How does a small helical protein hold on to a surface that is part grease and part charge? Our target, a copper oxidase from Saccharospirillum, or possibly one domain of it, offers flexible methionines, small glycines and alanines, and scattered acids. A binder has to cover the nonpolar patches without stranding a polar group. Every structure and binding outcome here is a computed prediction, not a measured result.

The target sequence is: MLLKTTLTVLTFGLSTLAFAGPGHSDDHGDNDQASFAAGQPGTEHAVNRVIRVEASDRMRFNPDDWAIQPGETVRFVVANSGQMPHEFVIDTVQGNAKHRDAMMDAMAEGGMMEHNDPNAVSVAPGETGELIWTFSEKGTFEAACNIPGHYEAGMNARIEVSKETLAQNH

The starting minibinder is: MKKKNLKKFLKEIFKMFIAQFFQYLQILKKIIKKYKKKAEKGEFTPEDGLEFIEKFFNNILLMLDEFEAYVKLIEKFLEKEKKK

Folding the sequences together gives this model.
């Protein structure tokens, strides 16, 4: 029985998603969520915007540029239309860079990092995943695929969180 | 054939190839440096040899899997250009 090496590495992250996902935002006693510069996991009831994202083997997210108001809770619906694995990680540029370094180290040790992080979703070929995120702080953040070479080939999207909404966006 | 579309596509593929190739080279270099350092310290064991082989070639296989996806992407592009 032949195991698919690429798919095996990615499935380590699929079945172990943390139970403390978006639905645990009000659980103070069991709150073991890490602090994120880009905000925090959102709840289904708080969602006020849905963004559909295509992740493709052209190493692109489409769309790749979003303007968001502080306090918005966004459901990202991420569909992998390709044959390569991809991921969608919301963080600062520096936070994603650290994630990429950790991925490189994990792969050098014989595996990929498992993604139990609440700010991330992995999408296998043909898969659709979701990430619900509340953007509580102003700033410039990004969504990135941190699989080796994907970010460097252009697989990132800009996320601008600001109170100022210019009329030309309407 | 639309040369401008093909040229743009090939530049995109080349950029992707170089980016991924470079990252996999860095991974392979990390593996080599780790086990070379163990050998220089006299700490290299038979288990280290098996680990090196597994880590090194697993990463090569991952890289080759992604390169195969590039071939499929090129085939899809050429099929689309034929239909135009």
């Amino acid at each position: 029985m032949l195991l698919k090496t690429t798919l095996t590495v990615l499935t380590f992250g699929l079945s172990t998603l943390a139970f403390a996902g978006p639905g645990h935002s009000d659980d103070h006693g069991d709150n073991d969520q890490a602090s994120f510069a880009a905000g925090q996991p959102g709840t289904e009831h708080a969602v006020n915007r849905v963004i559909r994202v295509e992740a493709s083997d052209r190493m692109r997210f489409n769309p790749d540029d979003w303007a968001i108001q502080p306090g918005e809770t966004v459901r990202f619906v991420v569909a992998n239309s390709g044959q390569m694995p991809h991921e969608f990680v919301i963080d600062t540029v520096q936070g994603n860079a650290k994630h990429r370094d950790a991925m490189m180290d994990a792969m050098a040790e014989g595996g990929m990092m498992e993604h139990n992080d609440p700010n991330a979703v992995s999408v296998a070929p043909g898969e659709t995943g979701e990430l619900i995120w509340t953007f509580s702080e102003k700033g410039t953040f990004e969504a990135a695929c941190n699989i080796p070479g994907h970010y460097e080939a252009g697989m990132n999207a800009r996320i601008e969180v600001s109170k100022e909404t210019l009329a030309q966006n309407h | 054939m639309k040369k401008k579309n093909l040229k743009k596509f090939l530049k995109e593929i080349f950029k992707m190839f170089i980016a991924q190739f470079f990252q996999y080279l860095q991974i392979l270099k990390k593996i080599i440096k780790k086990y070379k350092k163990k050998a220089e310290k006299g700490e290299f064991t038979p288990e280290d040899g098996l680990e090196f082989i597994e880590k090194f070639f697993n990463n090569i296989l991952l890289m080759l899997d992604e390169f195969e996806a590039y071939v499929k992407l090129i085939e899809k592009f050429l099929e689309k250009e034929k239909k135009k």

Two binder helices form the interface. The first runs from the target's R58 past its 147–153 segment to its methionine-bearing helix around M107, and the second returns toward target M84 and D57. In each round we mutate the binder and compare it with the reference, the best design so far.

## Round 1: N59I and K72L

We begin with two polar residues of the second helix. N59 hydrogen-bonds to the backbone of target M107, and K72 to target Q83. With N59I and K72L, the design is strongly disfavored by the calculation. I59 still touches M107, but L72 finds no steady partner, and both hydrogen bonds disappear, as does one from binder E66 to target H150. Hydrocarbon side chains cannot replace such bonds, which probably contributes.

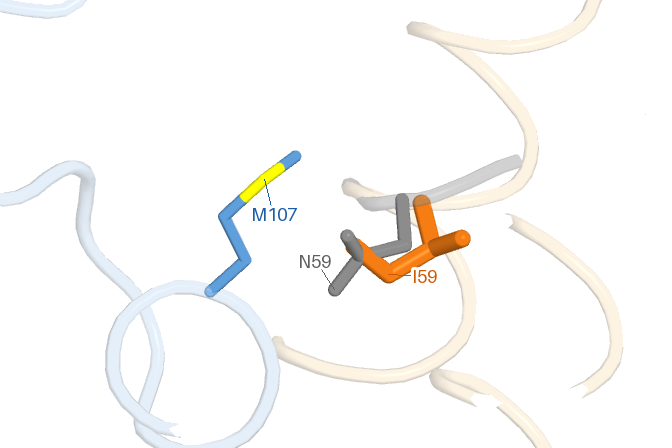
N59I beside target M107, with the old side chain in gray, the new in orange and target residues in blue. The close-ups each come from a single predicted structure, whose polar contacts are dashed; the text counts only contacts that most of the models share.

## Round 2: Q23K and D65N

Binder Q23 nestles among the target's M104, P148, G149 and E152, while D65 has no lasting contact. Q23K with D65N is predicted to destabilize the complex severely. No reliable pose emerges, so we can only infer that a long, charged lysine may suit this partly nonpolar spot poorly, even with an acid nearby.

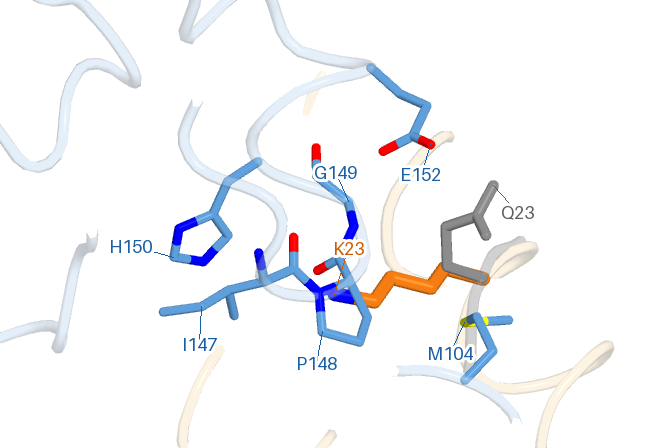
Q23K laid onto the earlier pose, near target M104, P148, G149 and E152.

## Round 3: Q20E and Q23N

Now Q23N is paired with Q20E, replacing a glutamine that rests on target G149 and hydrogen-bonds to H150. By the model, this variant is far less likely to bind, and its placement is uncertain. Glutamate may be costly to bury here, and asparagine has less reach than glutamine.

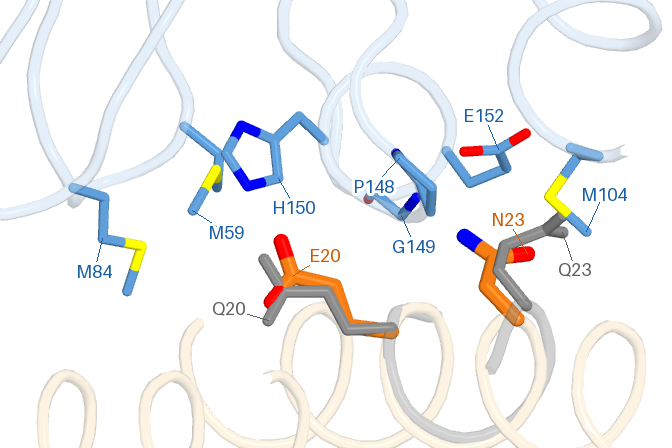
Q20E and Q23N on the earlier pose, near target M104, P148, G149 and H150.

## Round 4: K30S and Y70L

K30S shortens a lysine that forms a salt bridge with target D105 and touches A108. Y70L removes an aromatic ring from target M84. The calculation heavily disfavors the pair and cannot place it with confidence. Losing either the charge pair or the ring against methionine could be responsible.

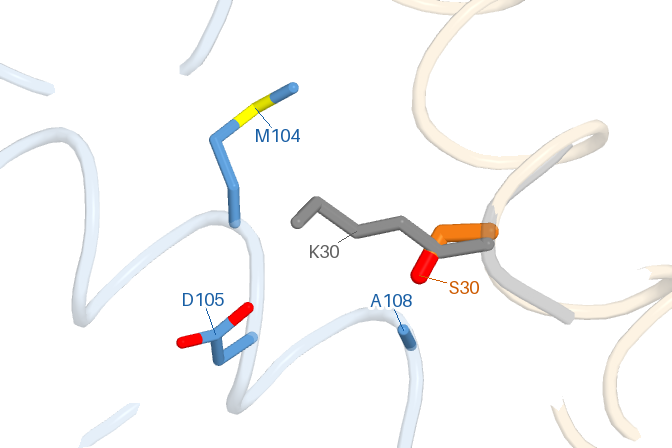
K30S on the earlier pose, with target M104, D105 and A108.

## Round 5: Q20L, L61F and E66Q

Binder Q20 and E66 both hydrogen-bond to target H150, and E66 also touches M84, while L61 makes no steady contact. Together, Q20L, L61F and E66Q are predicted to destabilize the complex. Q66 keeps its bond, F61 stays out of the interface, and L20 only grazes target P148 and G149. Binder K30 gains a salt bridge to target D101, but N59 loses its backbone bond. Leucine may be giving up a polar contact for too little packing.

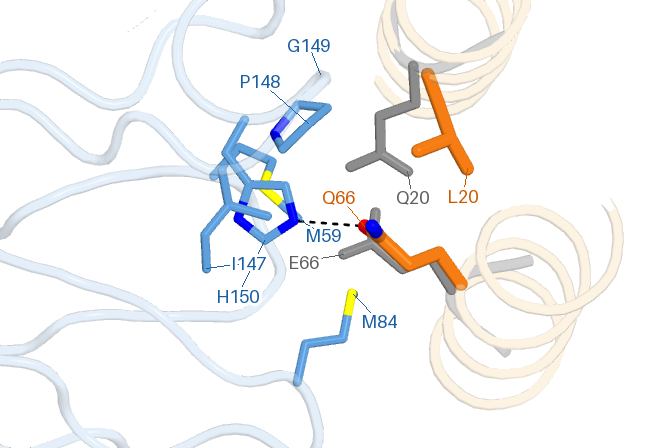
E66Q and Q20L near target M84, P148, G149 and H150.

## Round 6: E12D, Y70F and L73K

Here we have E12D at a salt bridge to target R58, Y70F against target M84, and L73K against target D57 and R58. The result is much less likely to bind, by the model, with no dependable pose. Aspartate may fall short of the arginine, and lysine may be repelled by it, but we cannot separate these effects.

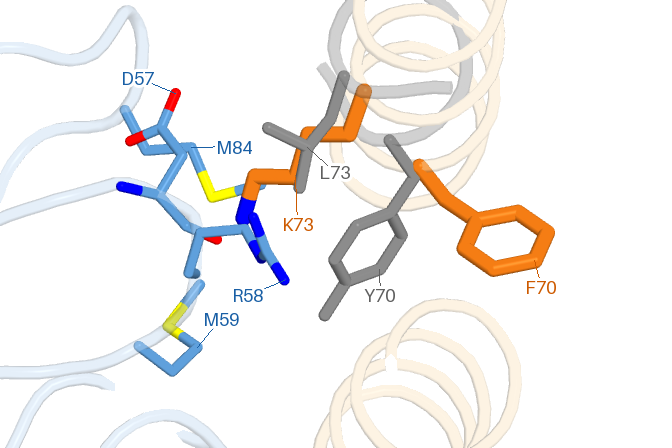
L73K and Y70F on the earlier pose, near target D57, R58 and M84.

## Round 7: Q23I and L73E

Q23I returns to the spot beside target P148, and L73E replaces the leucine on target D57 and R58. This combination is disfavored by the calculation. I23 keeps the glutamine's partners, although binder I27 slips off P148. E73 puts its negative charge next to D57, making repulsion a plausible cause.

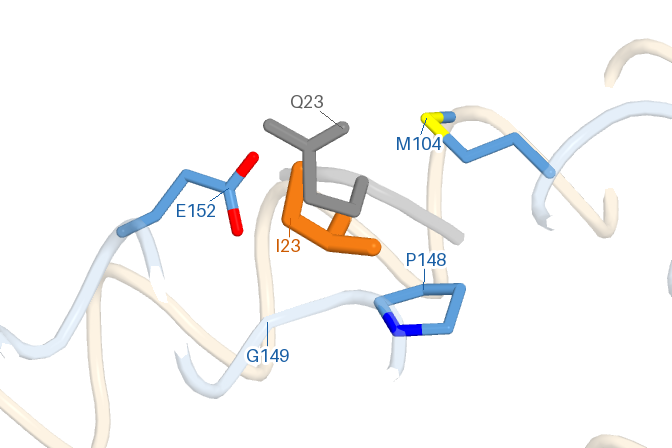
Q23I among target M104, P148, G149 and E152.

## Round 8: E12K, M16F and I27M

E12K reverses the charge facing target R58. M16F enlarges a residue lying on target R58, M59 and A153, and I27M alters one on target M104, M107, A108 and P148. A large destabilization is predicted, and the binder adopts a different pose. K12 now meets target M107, G110 and G111, F16 lies on M112, I147 and P148, and M27 brushes D57. Turning attraction to R58 into repulsion may help dislodge the original arrangement.

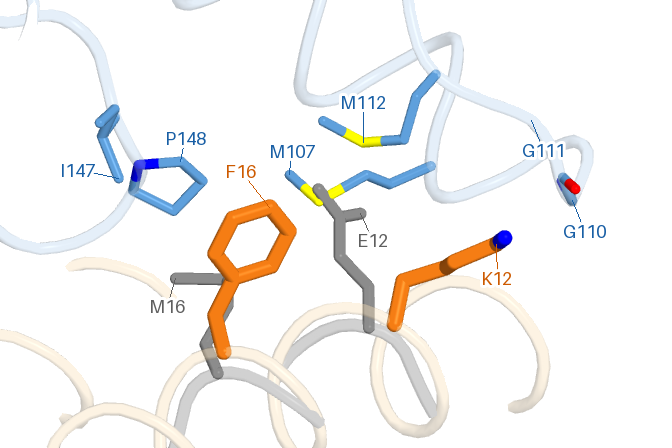
M16F and E12K, with the old binder laid onto the new pose, near target M107, G110, M112 and P148.

## Round 9: Q23N and K72Q

Q23N shortens the side chain reaching target M104, P148, G149 and E152, this time alongside K72Q at the hydrogen bond to target Q83. By the model, binding becomes less likely. N23 no longer reaches E152, Q72 hardly meets Q83, and binder L73 leaves R58, so lost reach seems a reasonable explanation. The milder setback than in round 3 suggests that Q20E added to the trouble there.

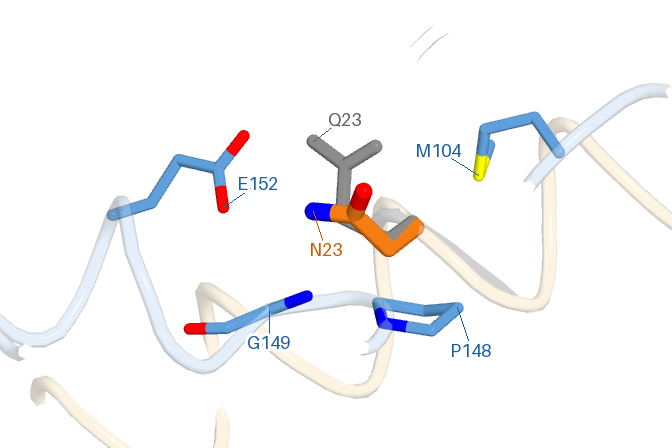
Q23N with target M104, P148, G149 and E152.

## Round 10: F9Y, Q23M and N59H

F9Y adds a hydroxyl to the ring on target R58, Q23M replaces the amide beside target P148, and N59H changes the residue bonded to the backbone of target M107. The calculation disfavors this set by a wide margin and offers no trustworthy pose. Histidine may not reproduce asparagine's bonding geometry, though no contacts are available to show it.

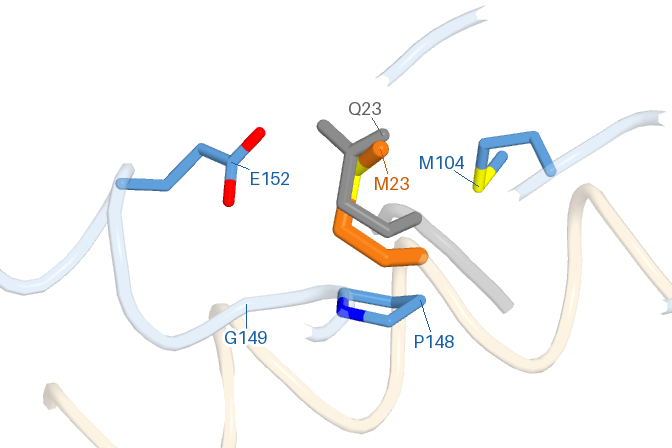
Q23M near target M104, P148, G149 and E152.

## Round 11: K30Q and K55Y

Binder K30 pairs with target D105, and K55 with target E109. K30Q and K55Y neutralize both, which is predicted to destabilize the complex greatly. The pose is unresolved, but this acidic target helix probably benefits from positive partners.

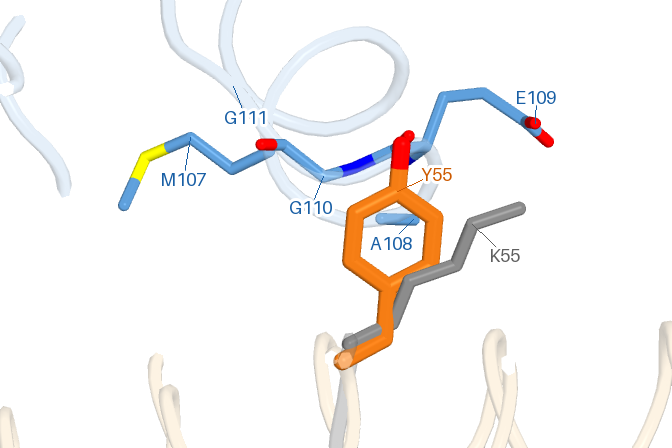
K55Y on the earlier pose, beside target M107 through G111.

## Round 12: A19I, E66L and Y70T

A19I adds bulk against target E152 and A153. E66L and Y70T change two residues on target M84, the first also bonded to H150. The model makes this design far less likely to bind and settles on no convincing pose. Crowding at one site and lost contacts at the others are both possible.

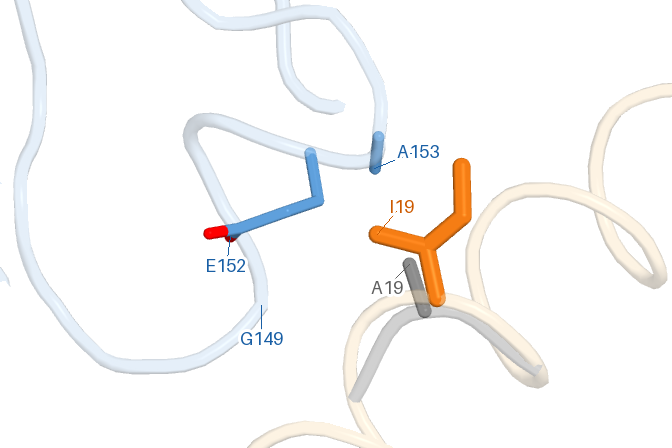
A19I on the earlier pose, facing target G149, E152 and A153.

## Round 13: Q20M and L73S

Q20M replaces the glutamine bonded to target H150, and L73S shrinks the leucine on target D57 and R58. The pair is favored by the calculation and becomes the reference. S73 hydrogen-bonds to D57 and touches Q83, while M20 lightly contacts M84, P148 and G149. Binder M16 shifts from R58 and A153 toward H150, and Y24 gains P148. A small hydroxyl plausibly suits D57 better than the other residues tried, and flexible methionine may let its neighbors settle, but neither mutation is tested alone.

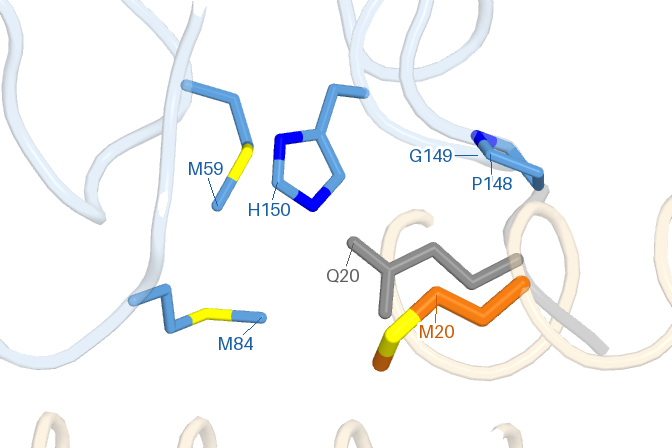
Q20M near target M59, M84, P148, G149 and H150.

## Round 14: Y24V and A69Y

Working from this reference, Y24V removes a ring from target M107 and P148, while A69Y adds one where alanine just skims target Q83 and M84. The predicted effect is a severe destabilization, with no reliable placement. We may be opening a gap on one helix while crowding the other.

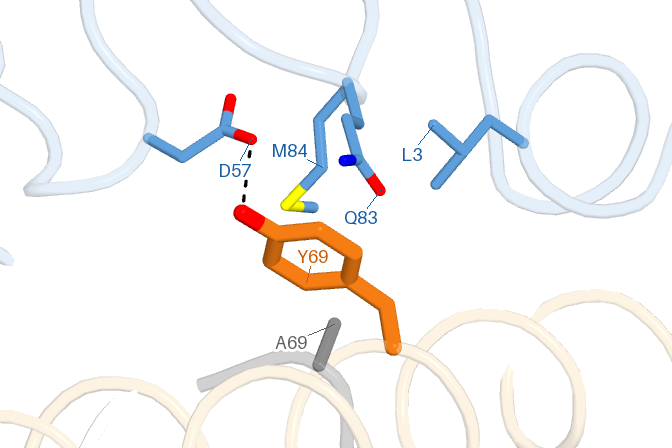
A69Y with target L3, D57, Q83 and M84.

## Round 15: M16N, N58F and L62H

Binder M16 now lies on target M59, G149 and H150. Binder N58 has no regular partner, and L62 scarcely reaches target M107. We introduce M16N, N58F and L62H. They are predicted to stabilize the complex, and all three are carried forward. F58 covers target G110 and M112, and H62 lies against M107 and M112. N16 keeps only M59, while binder M20 settles onto M59 and G149. Rings pack well against methionine and exposed glycine backbone, so this wider footprint may explain the joint gain.

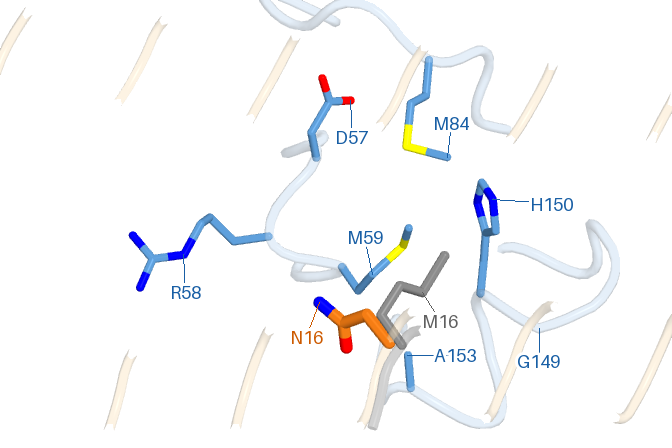
M16N near target R58, M59, G149 and H150.

## Round 16: A19I, K55D and K83A

In the updated reference, A19 fits against target G149, E152 and A153, K55 pairs with target E109, and binder K83 has no steady contact. A19I, K55D and K83A together are strongly disfavored by the calculation. I19 keeps the same neighbors and A83 remains uninvolved, but D55 loses the salt bridge and binder M20 leaves target M59 and H150. An acid facing E109 is a likely liability, and isoleucine may also be nudging the first helix.

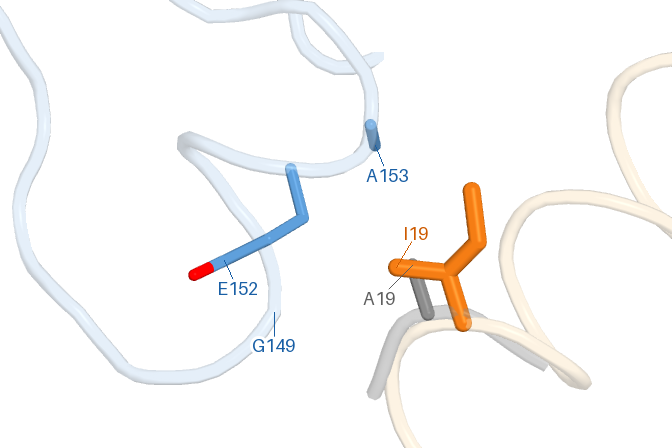
A19I against target G149, E152 and A153.

## Round 17: A19I and E66L

A19I appears again against target G149, E152 and A153, now with E66L at the hydrogen bond to target H150. This design is less likely to bind, by the model. L66 trades that bond for contact with target M84, which binder Y70 leaves. I19 retains its partners, but binder Q23 loses M104 and E152. New contacts elsewhere, including a bond from binder N16 to the backbone of target R58, apparently do not compensate.

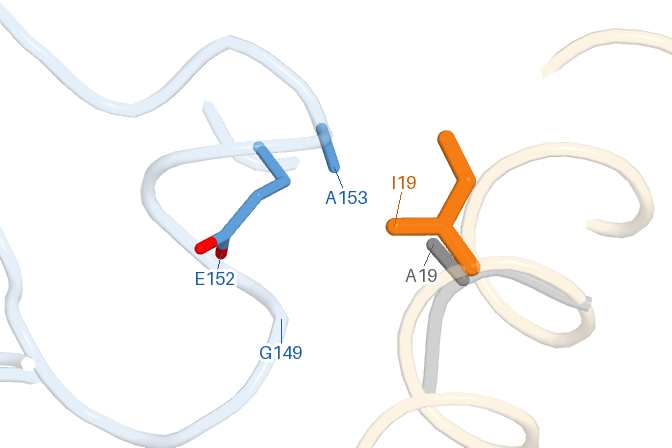
A19I near target G149, E152 and A153, with the old binder laid onto the new pose.

## Round 18: F9Y, L64I and F77Y

F9 rests on target R58, F77 only brushes it, and L64 has no steady target contact. With F9Y, L64I and F77Y, predicted stability is essentially unchanged, so the reference stays. Each new residue behaves like its predecessor, presumably because the rings and the hydrophobic character survive. That suggests F9Y was not the main problem in round 10.

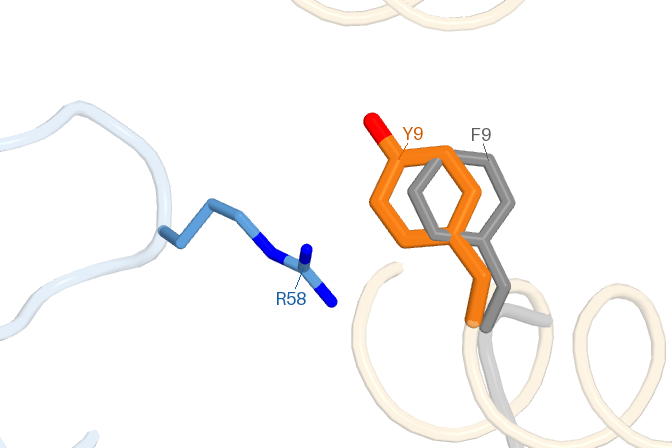
F9Y beside target R58, with the old binder laid onto the new pose.

## What this target asks of a binder

The best design is the one from round 15, carrying M16N, Q20M, N58F, L62H and L73S. It is favored over the start by the calculation, and its interface is predicted with confidence.

Its sequence is: MKKKNLKKFLKEIFKNFIAMFFQYLQILKKIIKKYKKKAEKGEFTPEDGLEFIEKFFFNILHMLDEFEAYVKSIEKFLEKEKKK

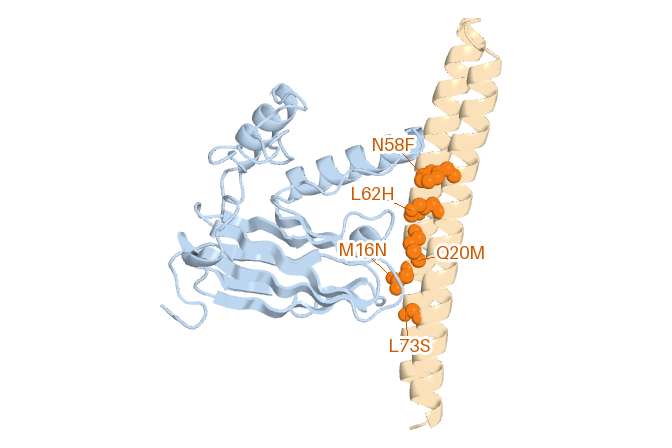
The final complex, with the target pale blue, the binder pale orange and side chains that differ from the start as orange spheres.

Because the mutations came in groups, advice on single positions is inference. The predictions favor a largely nonpolar center, with binder M20 on target M59, G149 and H150, Y24 and I27 around target M107, and rings at binder 58 and 62 reaching target M112. They also favor keeping rings at binder 9 and 70, small alanines at 19 and 69, and glutamine at 23. The smaller, polar N16 is accommodated beside target M59.

Around that center, they favor matched polar partners: binder E12 for target R58, K30 for D105, and K34 and K55 for E109. Hydrogen bonds complete the pattern, from binder N59 to the backbone of target M107, E66 to H150, and S73 to D57. What they suggest avoiding is like charges facing each other, extra bulk where alanine already fits, and removing a polar partner with little packing in return.